Mutations in a minibinder directed at an AbiEi antitoxin

The target was the transcriptional regulator AbiEi, the antitoxin of a type IV toxin-antitoxin system, or possibly one domain of it. The binder was an 88-residue miniprotein. Every structure and binding outcome described here came from prediction, and none from experiment.

Target sequence: MQLVTPNSGAHGKGSRSGFYRSAKSGEWERIARGLYFPEGALAADWDQLEASARRPEATICLVSALAYYDLTDVIPDALDVAIPRGTRAPASEGAIRWHRFDAGTFILEREDVVIPGSTQRIGIYTPERTIVDCFRLRADTGYEIPRDALKEWLRRGGKPAKLMKVAQALPRSTKPVRDALEILT

Starting binder sequence: MSVTVQYNPKARSADGELLPRFLLRYDDGRLVLISIRGARITVIAFPSDGSPSAREVTFPGDLEAAFKELGISEEEVLEEMRAALAAR

This is the structural model for those sequences.
């Protein structure tokens, strides 16, 4: 039996050494950095594994999806996961924040990704859908998070027309996205 | 068959409670995610080519016996898990 951390490459580099191996240094920093994607998201990766096992339709959303795309500096305190409205959020052990999204538009702009360090897959919304959802749910996220994400997404060459097409397919999304685009473009 | 044990002693549940977690990686591609909250042990198995499954086991007593019932019998794995739980 061999005891190693997730992603515990040679400790000559790598901030992800095992619990007992980091008895030298950085143990707390590595655990804390395990909350980040992709290399530093150890706890988040394990929450993705749990989410995918509890619901096959589990889809990373909102601030957690923004963090996945490096469209925010905010570190979410739980993994934001969408499931279709119409079922109860599952009980979970990990820090998973379940969101019930409308079933009729649930698959709009949804993709599958491989969970790092596994062959398991989980859903994630595209940057466009994620930005729109954060504007739609700005009462929960605040305005600054999706505004800053939109600014960076535009800087990377994001296409406003595609963003507006997604916003128009979702309730209460068109105006806040259009207003933000008019300010930033 | 070998197994690599990954340990996160500082994981938190959604309630903010301490949630020691272990991820067992088998060299055939299987994963086992173990979460421990008090006497409750949640095991989620990820077969190398199938759908994951979850079960919960509640042990009011010996945690070592619980781990053996879960098929976690490698002595080094049990020692590391026991030491980690004793430190909480």
């Amino acid at each position: 039996m061999q005891l190693v951390t997730p992603n515990s490459g040679a400790h000559g580099k790598g901030s992800r050494s095992g619990f007992y191996r980091s008895a030298k240094s950085g143990e707390w920093e590595r655990i804390a950095r395990g909350l980040y994607f992709p290399e530093g998201a150890l706890a988040a990766d394990w929450d993705q594994l749990e989410a995918s096992a509890r619901r096959p339709e589990a889809t990373i959303c909102l601030v957690s999806a923004l963090a996945y795309y490096d469209l925010t500096d905010v570190i979410p305190d739980a993994l934001d996961v969408a499931i279709p409205r119409g079922t109860r959020a599952p009980a979970s052990e990990g820090a998973i924040r379940w969101h019930r999204f409308d079933a009729g538009t649930f698959i709009l702009e949804r993709e599958d990704v491989v969970i790092p360090g596994s062959t398991q897959r989980i859903g994630i919304y595209t940057p466009e859908r994620t930005i729109v959802d954060c504007f739609r749910l700005r009462a929960d996220t605040g305005y600054e998070i999706p505004r800053d994400a939109l600014k960076e997404w535009l800087r990377r060459g994001g296409k406003p027309a595609k963003l507006m097409k997604v916003a128009q397919a979702l309730p209460r999304s068109t105006k806040p996205v259009r207003d933000a685009l008019e300010i930033l473009t | 068959m070998s197994v690599t044990v990954q340990y996160n002693p500082k994981a938190r549940s959604a309630d903010g409670e301490l949630l020691p977690r272990f991820l067992l990686r088998y060299d055939d591609g299987r994963l086992v995610l173990i979460s421990i909250r008090g006497a409750r042990i949640t095991v989620i198995a990820f077969p190398s080519d199938g759908s994951p499954s979850a079960r919960e086991v509640t042990f009011p007593g010996d945690l070592e016996a619980a781990f053996k019932e879960l098929g976690i019998s490698e002595e080094e794995v049990l020692e590391e898990m026991r030491a980690a739980l004793a430190a909480r």

The site centred on a target helix carrying Trp46, Asp47, Leu49, Glu50 and Ala53, flanked by loops containing Glu93 and Ser118. The starting binder laid its β-sheet across this surface and also reached the target's N-terminus. It served as the first running best. All mutations were in the binder, and each variant was made from the running best at the time.

1. The binder bearing Thr4Ser + Thr42Ser + Val77Leu was predicted to perform like the running best. Binder positions 4 and 77 lost their contacts with target Val4 and Met1, and the pose shifted. On the fourth strand, Ser42 still lay against target Glu93 but lacked the threonine's hydrogen bond. These interactions appeared to contribute little, and the running best was unchanged.

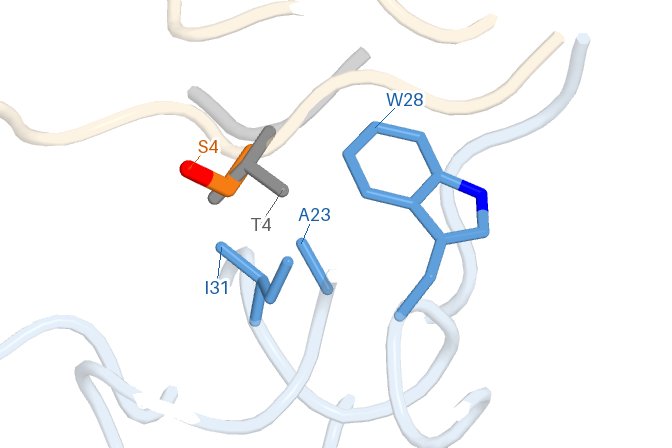
Thr4Ser near target Ala23, Trp28 and Ile31, with the old binder overlaid on the new pose (old side chain gray, new orange, target residues blue). These views use one predicted model apiece and draw its polar contacts as dashes; a bond that most other predictions lack is treated as absent in the text.

2. After Ile44Tyr + Phe46His + Glu80Lys, the binder showed a predicted loss in affinity. Tyr44 added hydrogen bonds to target Glu50 and Arg54. His46 bonded to the backbone of target Leu49 but gave up the phenylalanine's contact with Ala53, while position 80 stayed off the interface. As the pose moved, binder Leu23 left target Leu49, and binder Ser35 and Arg37 lost their interactions with target Glu93. The new polar bonds may not have repaid these losses.

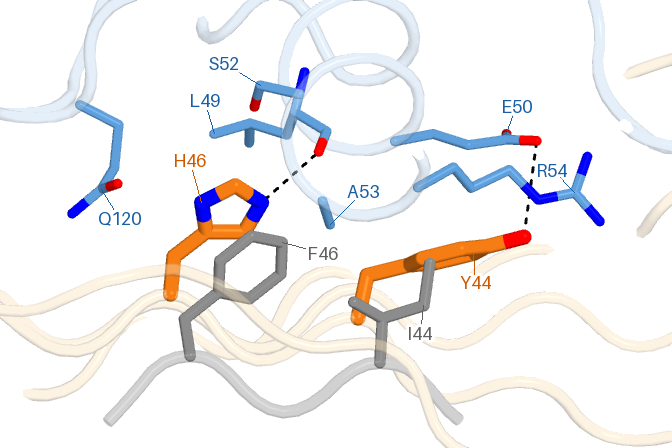
Phe46His and Ile44Tyr with target Leu49, Glu50, Ala53, Arg54 and Gln120.

3. The Ala14Val + Glu76Asp variant was expected to bind about as well as the running best, and it was not retained. Val14, in a loop, only grazed target residues 93 to 96, as alanine had. The shorter Asp76 left target Met1 and brushed Lys13, and binder Leu31 slipped off target Ser118. The contact with Met1 again seemed dispensable.

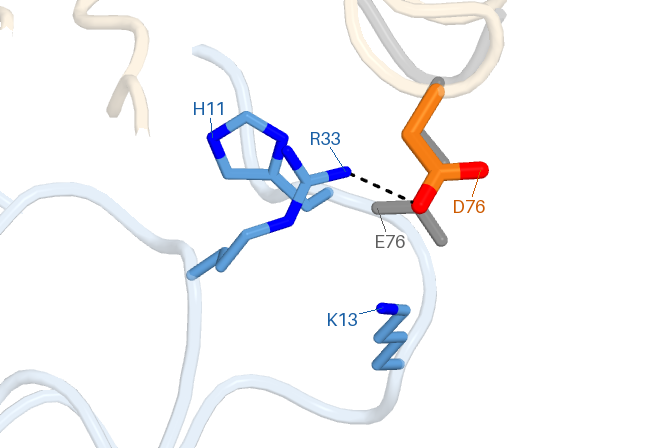
Glu76Asp near target His11, Lys13 and Arg33, with the old binder overlaid on the new pose.

4. In the Lys10Asn + Thr42Ser + Val77Ala variant, the modelled association with the target was stronger, and this became the running best. Asn10 came lightly against target Glu39, where the loop lysine had made no lasting contact. Ser42 again lacked the hydrogen bond to target Glu93, and Ala77 released target Met1. In the shifted pose, binder Asn8 hydrogen-bonded to the backbone of target Glu39. Better seating of this edge may have helped, although no single mutation could be credited.

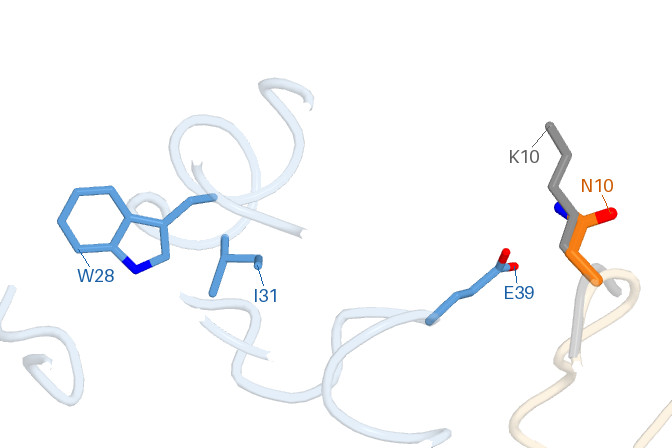
Lys10Asn with target Trp28, Ile31 and Glu39.

5. Following Asn8Asp + Leu33Ile + Glu56Ala, the complex was predicted to be much less stable. Asp8 stayed against target Trp46 but lost the bond to the Glu39 backbone, plausibly because a carboxylate cannot donate a hydrogen bond as an amide does. Ile33 kept target Trp46 but exchanged Glu50 for Leu49, from which binder Leu23 withdrew. Ala56 removed a negative charge near target Glu93, yet any relief was evidently outweighed.

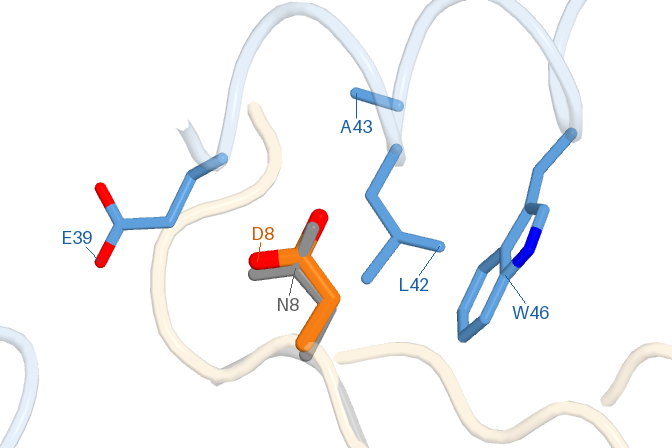
Asn8Asp with target Glu39, Leu42, Ala43 and Trp46, with the old binder overlaid on the new pose.

6. The complex formed with Ala14Leu + Lys68Arg was computed to be tighter, and this variant became the running best. Leu14 extended the alanine's light contact with target residues 93 to 96 to include Ala78 and Arg97. Helical position 68 stayed clear of the target, and binder Ser42 eased away from target Glu93. Added nonpolar coverage by leucine was a plausible cause, but the contacts were faint and the mutations were not separated.

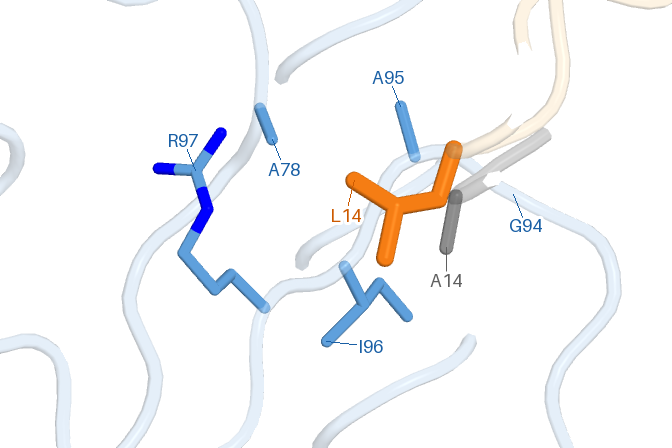
Ala14Leu with target Ala78, Gly94, Ala95, Ile96 and Arg97.

7. The binder bearing Leu14Phe + Arg37Asp + Ile44Val was predicted to fall far short of the running best. Phe14 pressed more firmly against target Ala78 and Arg97 and formed a backbone hydrogen bond with Gly94, while binder Ser42 bonded to target Arg54. However, Asp37 abolished a salt bridge to target Glu93, and the smaller Val44 only skimmed target Glu50. Reversing a charge beside this acidic loop probably contributed to the loss.

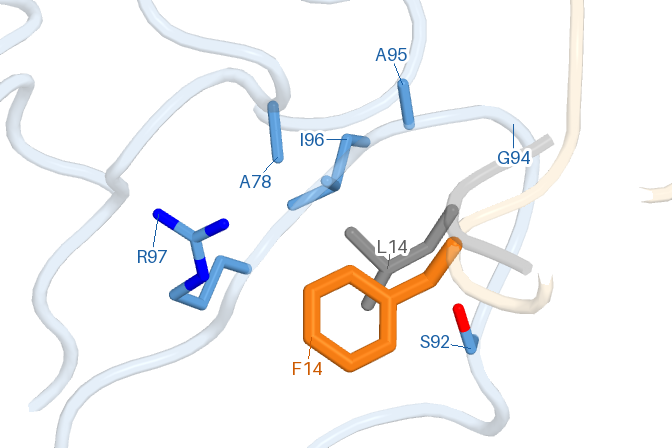
Leu14Phe with target Ala78, Gly94, Ala95, Ile96 and Arg97.

8. After Arg21Asn + Leu31Met + Pro52Tyr, predicted affinity dropped sharply. The variant could not be placed reliably on the target, so its contacts were unknown. Previously, Arg21 on the second strand had lain against target Trp46 and formed salt bridges with Asp47 and Glu50, an arrangement that a short, neutral asparagine could not reproduce. Binder Leu31 had covered target Leu49 and Ser118, and binder Pro52 had met target Ala53, so those changes may also have mattered.

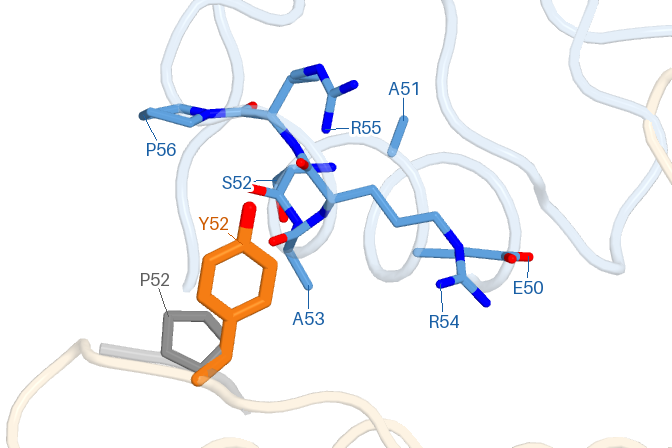
Pro52Tyr near target Glu50, Ala53 and Arg54, with the variant overlaid on the earlier design's pose.

9. The Arg12Gln + Ile44Met variant was expected to bind less tightly. Loop residue Gln12 made a backbone hydrogen bond with target Ala95, which the arginine had only brushed. Met44 kept target Glu50 and added Ala53, and binder Ser42 returned to target Glu93. These gains did not explain the outcome. Losing a positive charge, or a β-branched residue well suited to a strand, might have contributed.

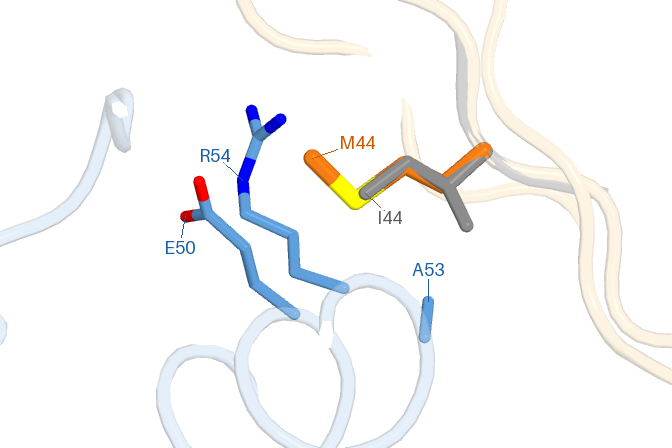
Ile44Met with target Glu50, Ala53 and Arg54, with the old binder overlaid on the new pose.

10. In the Arg25Met + Glu56Leu variant, the modelled association was weaker. Methionine could not replace the hydrogen bond from binder Arg25 to the backbone of target Gly117, which may have anchored that side of the sheet. Leu56 removed the like charge near target Glu93 and settled against Arg54. The pose shifted, with binder Ala54 replacing Pro52 against target Ala53.

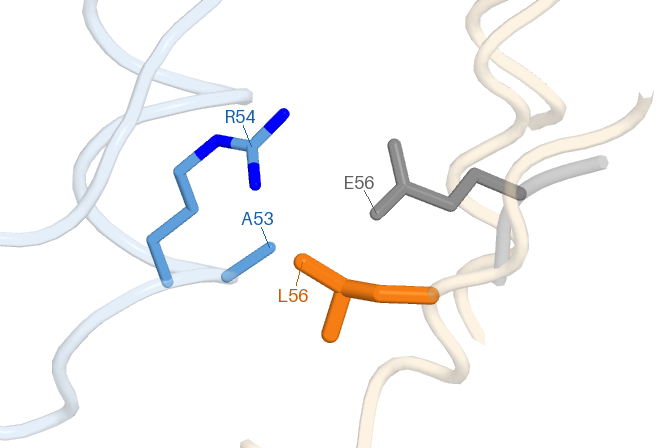
Glu56Leu with target Ala53 and Arg54, with the old binder overlaid on the new pose.

11. Following Tyr7Trp + Leu19Pro, the computed stability of the complex fell steeply. Trp7, on the first strand, remained marginal to target Trp46 and just reached Leu35. Pro19 lost the leucine's contact with target Glu93. Proline restricts the backbone and may have distorted the loop leading toward binder Arg21, although the bulkier tryptophan could also have disturbed the sheet.

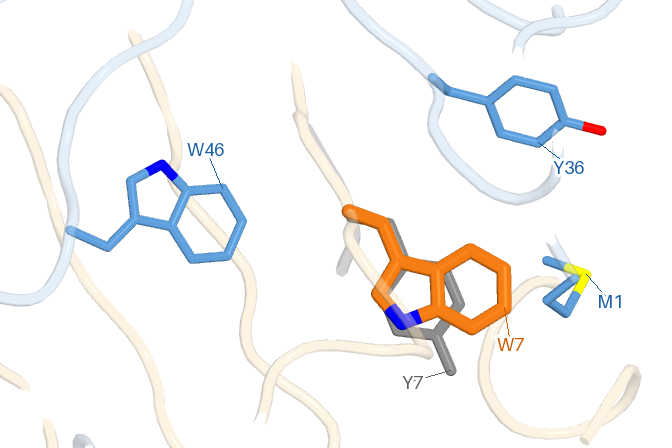
Tyr7Trp near target Met1, Tyr36 and Trp46, with the old binder overlaid on the new pose.

12. The complex formed with Arg12Tyr + Phe22Tyr was predicted to be looser. Like the residues they replaced, Tyr12 only skirted target Gly94 and Ala95, and Tyr22 only skirted target Trp46. The pose moved and binder Ser42 regained target Glu93, but the contacts offered no clear explanation. As in variant 9, a positive charge had been removed near an acidic site.

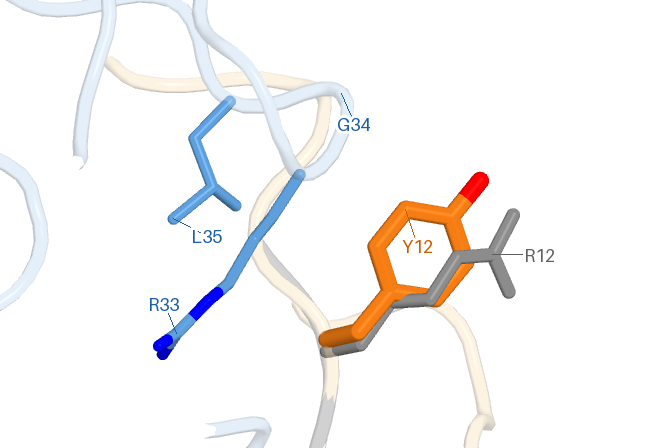
Arg12Tyr near target Arg33, Gly34 and Leu35, with the old binder overlaid on the new pose.

13. The binder bearing Ser13Asn + Leu14Tyr + Leu31Val underperformed the running best in the prediction. Asn13 kept the serine's slight contact with target residues 93 to 95, whereas Tyr14 lost the leucine's reach to target Ala78, Ile96 and Arg97. On the third strand, Val31 appeared too short to meet target Leu49 and Ser118. Reduced nonpolar coverage at either place could have accounted for the decline.

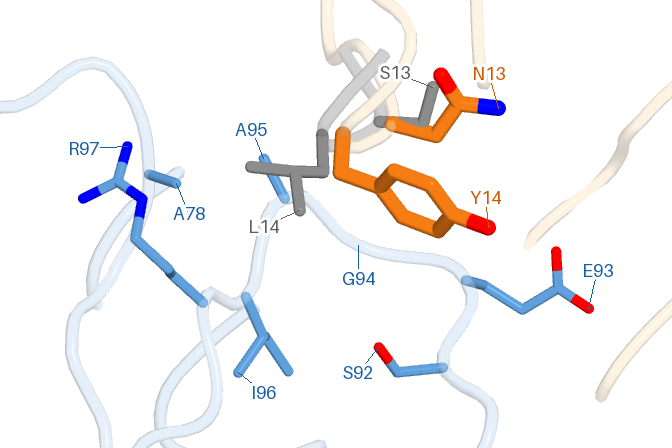
Leu14Tyr and Ser13Asn near target Ala78, Glu93, Gly94, Ala95 and Arg97.

14. After Ala11Phe + Arg21Phe + Glu56Tyr, the binder showed a large predicted loss in affinity, and no dependable binding mode emerged. Binder Ala11 had made no lasting contact, and binder Glu56 had sat near target Glu93. Phenylalanine at position 21 could in principle have covered target Trp46, but could not pair with Asp47 and Glu50. This suggested a need for charge, although the other aromatic additions confounded the comparison.

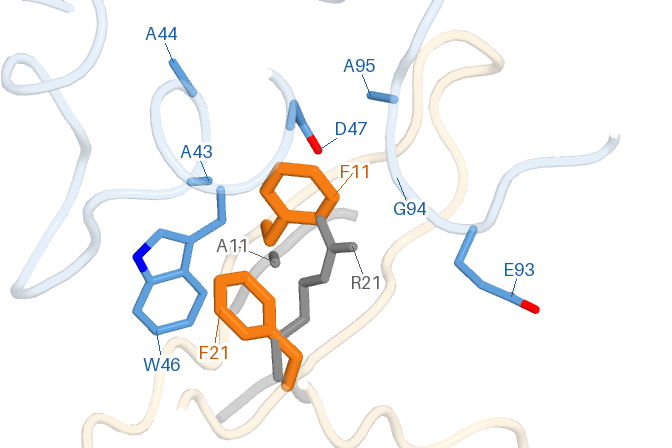
Arg21Phe and Ala11Phe near target Trp46, Asp47, Glu93 and Gly94, with the variant overlaid on the earlier design's pose.

15. The Arg21Asp + Phe46Val variant was expected to bind far less tightly. Its position on the target was again uncertain. Asp21 put a negative charge where arginine had paired with target Asp47 and Glu50, and Val46 removed the ring that had spanned target Leu49, Ala53 and Gln120. Both electrostatic repulsion and lost packing were plausible causes.

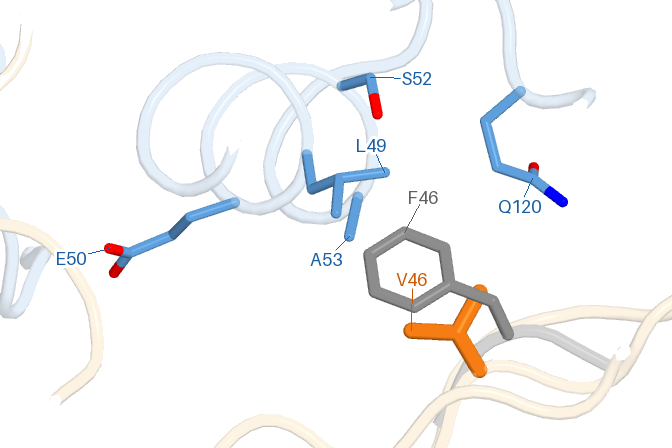
Phe46Val near target Leu49, Ala53 and Gln120, with the variant overlaid on the earlier design's pose.

16. In the Leu19Val + Phe22Tyr + Leu23Met variant, the computed association was weaker. Val19 retained only a trace of contact with target Glu93, and Tyr22 stayed peripheral. Met23 held target Trp46 but lost Leu49. The shifted pose brought binder Leu14 against target Arg97 and binder Ser42 to target Arg54 and Glu93, which apparently did not offset the thinner central packing.

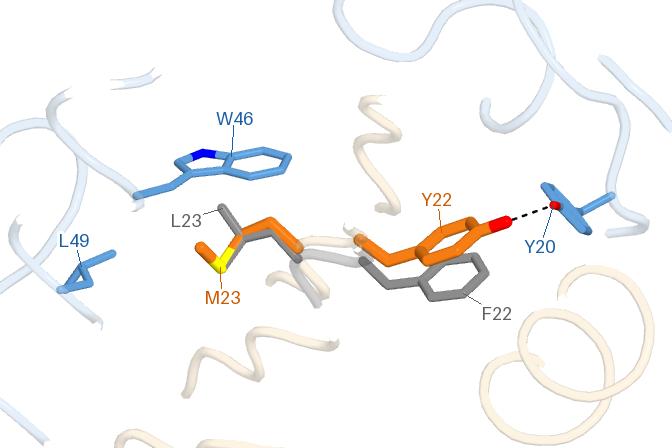
Leu23Met and Phe22Tyr near target Tyr20, Trp46 and Leu49, with the old binder overlaid on the new pose.

17. Following Asn8Val + Asn10His + Ser42His, the modelled complex was far less stable. Val8 lost the asparagine's contact with target Trp46, and His10 no longer reached target Glu39. His42 lay against target Glu93, while binder Arg40 lost its salt bridge to that residue. The larger histidine may have crowded out this ion pair as the first-strand edge loosened.

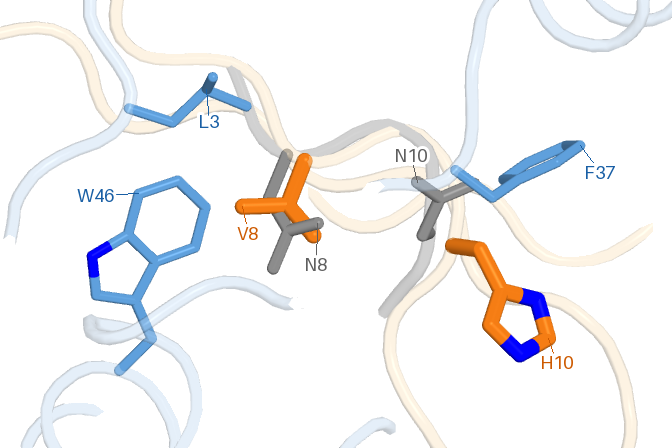
Asn8Val and Asn10His near target Leu3, Phe37 and Trp46, with the old binder overlaid on the new pose.

18. The complex formed with Leu14Ala + Gly16Asp + Ser42Thr was predicted to be looser. Ala14 withdrew from target Ala78, Ile96 and Arg97, and Asp16 added a negative charge to the loop without engaging the target. Thr42 restored the hydrogen bond to target Glu93, but this did not compensate. The result was consistent with a benefit from Leu14, though losing the flexible glycine may also have counted.

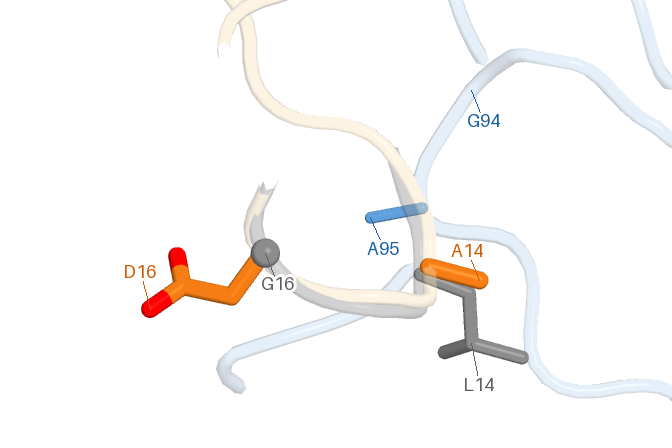
Leu14Ala and Gly16Asp near target Gly94 and Ala95, with the old binder overlaid on the new pose.

The best design overall was variant 6, which carried Lys10Asn + Ala14Leu + Thr42Ser + Lys68Arg + Val77Ala. It was predicted to bind more tightly than the starting design, and its interface was modelled with confidence.

Final binder sequence: MSVTVQYNPNARSLDGELLPRFLLRYDDGRLVLISIRGARISVIAFPSDGSPSAREVTFPGDLEAAFRELGISEEEALEEMRAALAAR

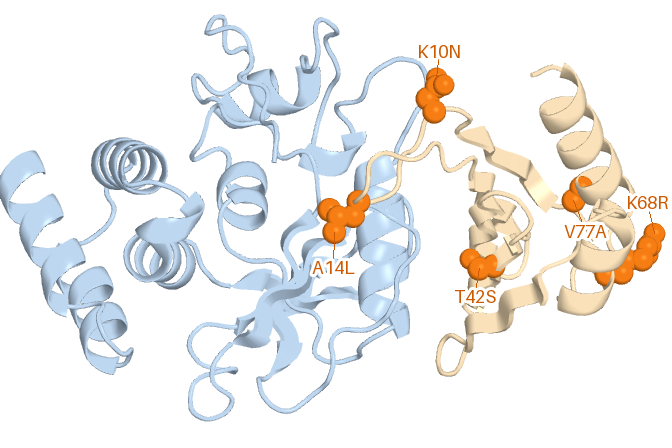
The whole final complex, with the target pale blue, the binder pale orange and side chains that differ from the start as orange spheres.

Since mutations were always combined, the preferences at individual positions remained inferences. The predictions favored a sheet that matched the target's acidic residues with arginines. Binder Arg21, against target Trp46, Asp47 and Glu50, had the strongest support, because every variant replacing it lost a reliable pose. Binder Arg37 and Arg40 paired with target Glu93, and binder Arg25 donated a hydrogen bond to the target Gly117 backbone.

Around these charges, the predictions favored leucines at binder positions 23, 31 and 33, with Ile44 and Phe46, to cover the target helix from Trp46 to Ala53. They also favored asparagine at binder position 8 beside target Trp46, leucines at 14 and 19 along the target's Glu93 loop, and a small residue at 42. Contacts with the target's N-terminus appeared unnecessary. The changes to avoid were removing or reversing the interface's positive charges, shortening its nonpolar side chains, and gaining peripheral hydrogen bonds at the expense of central packing.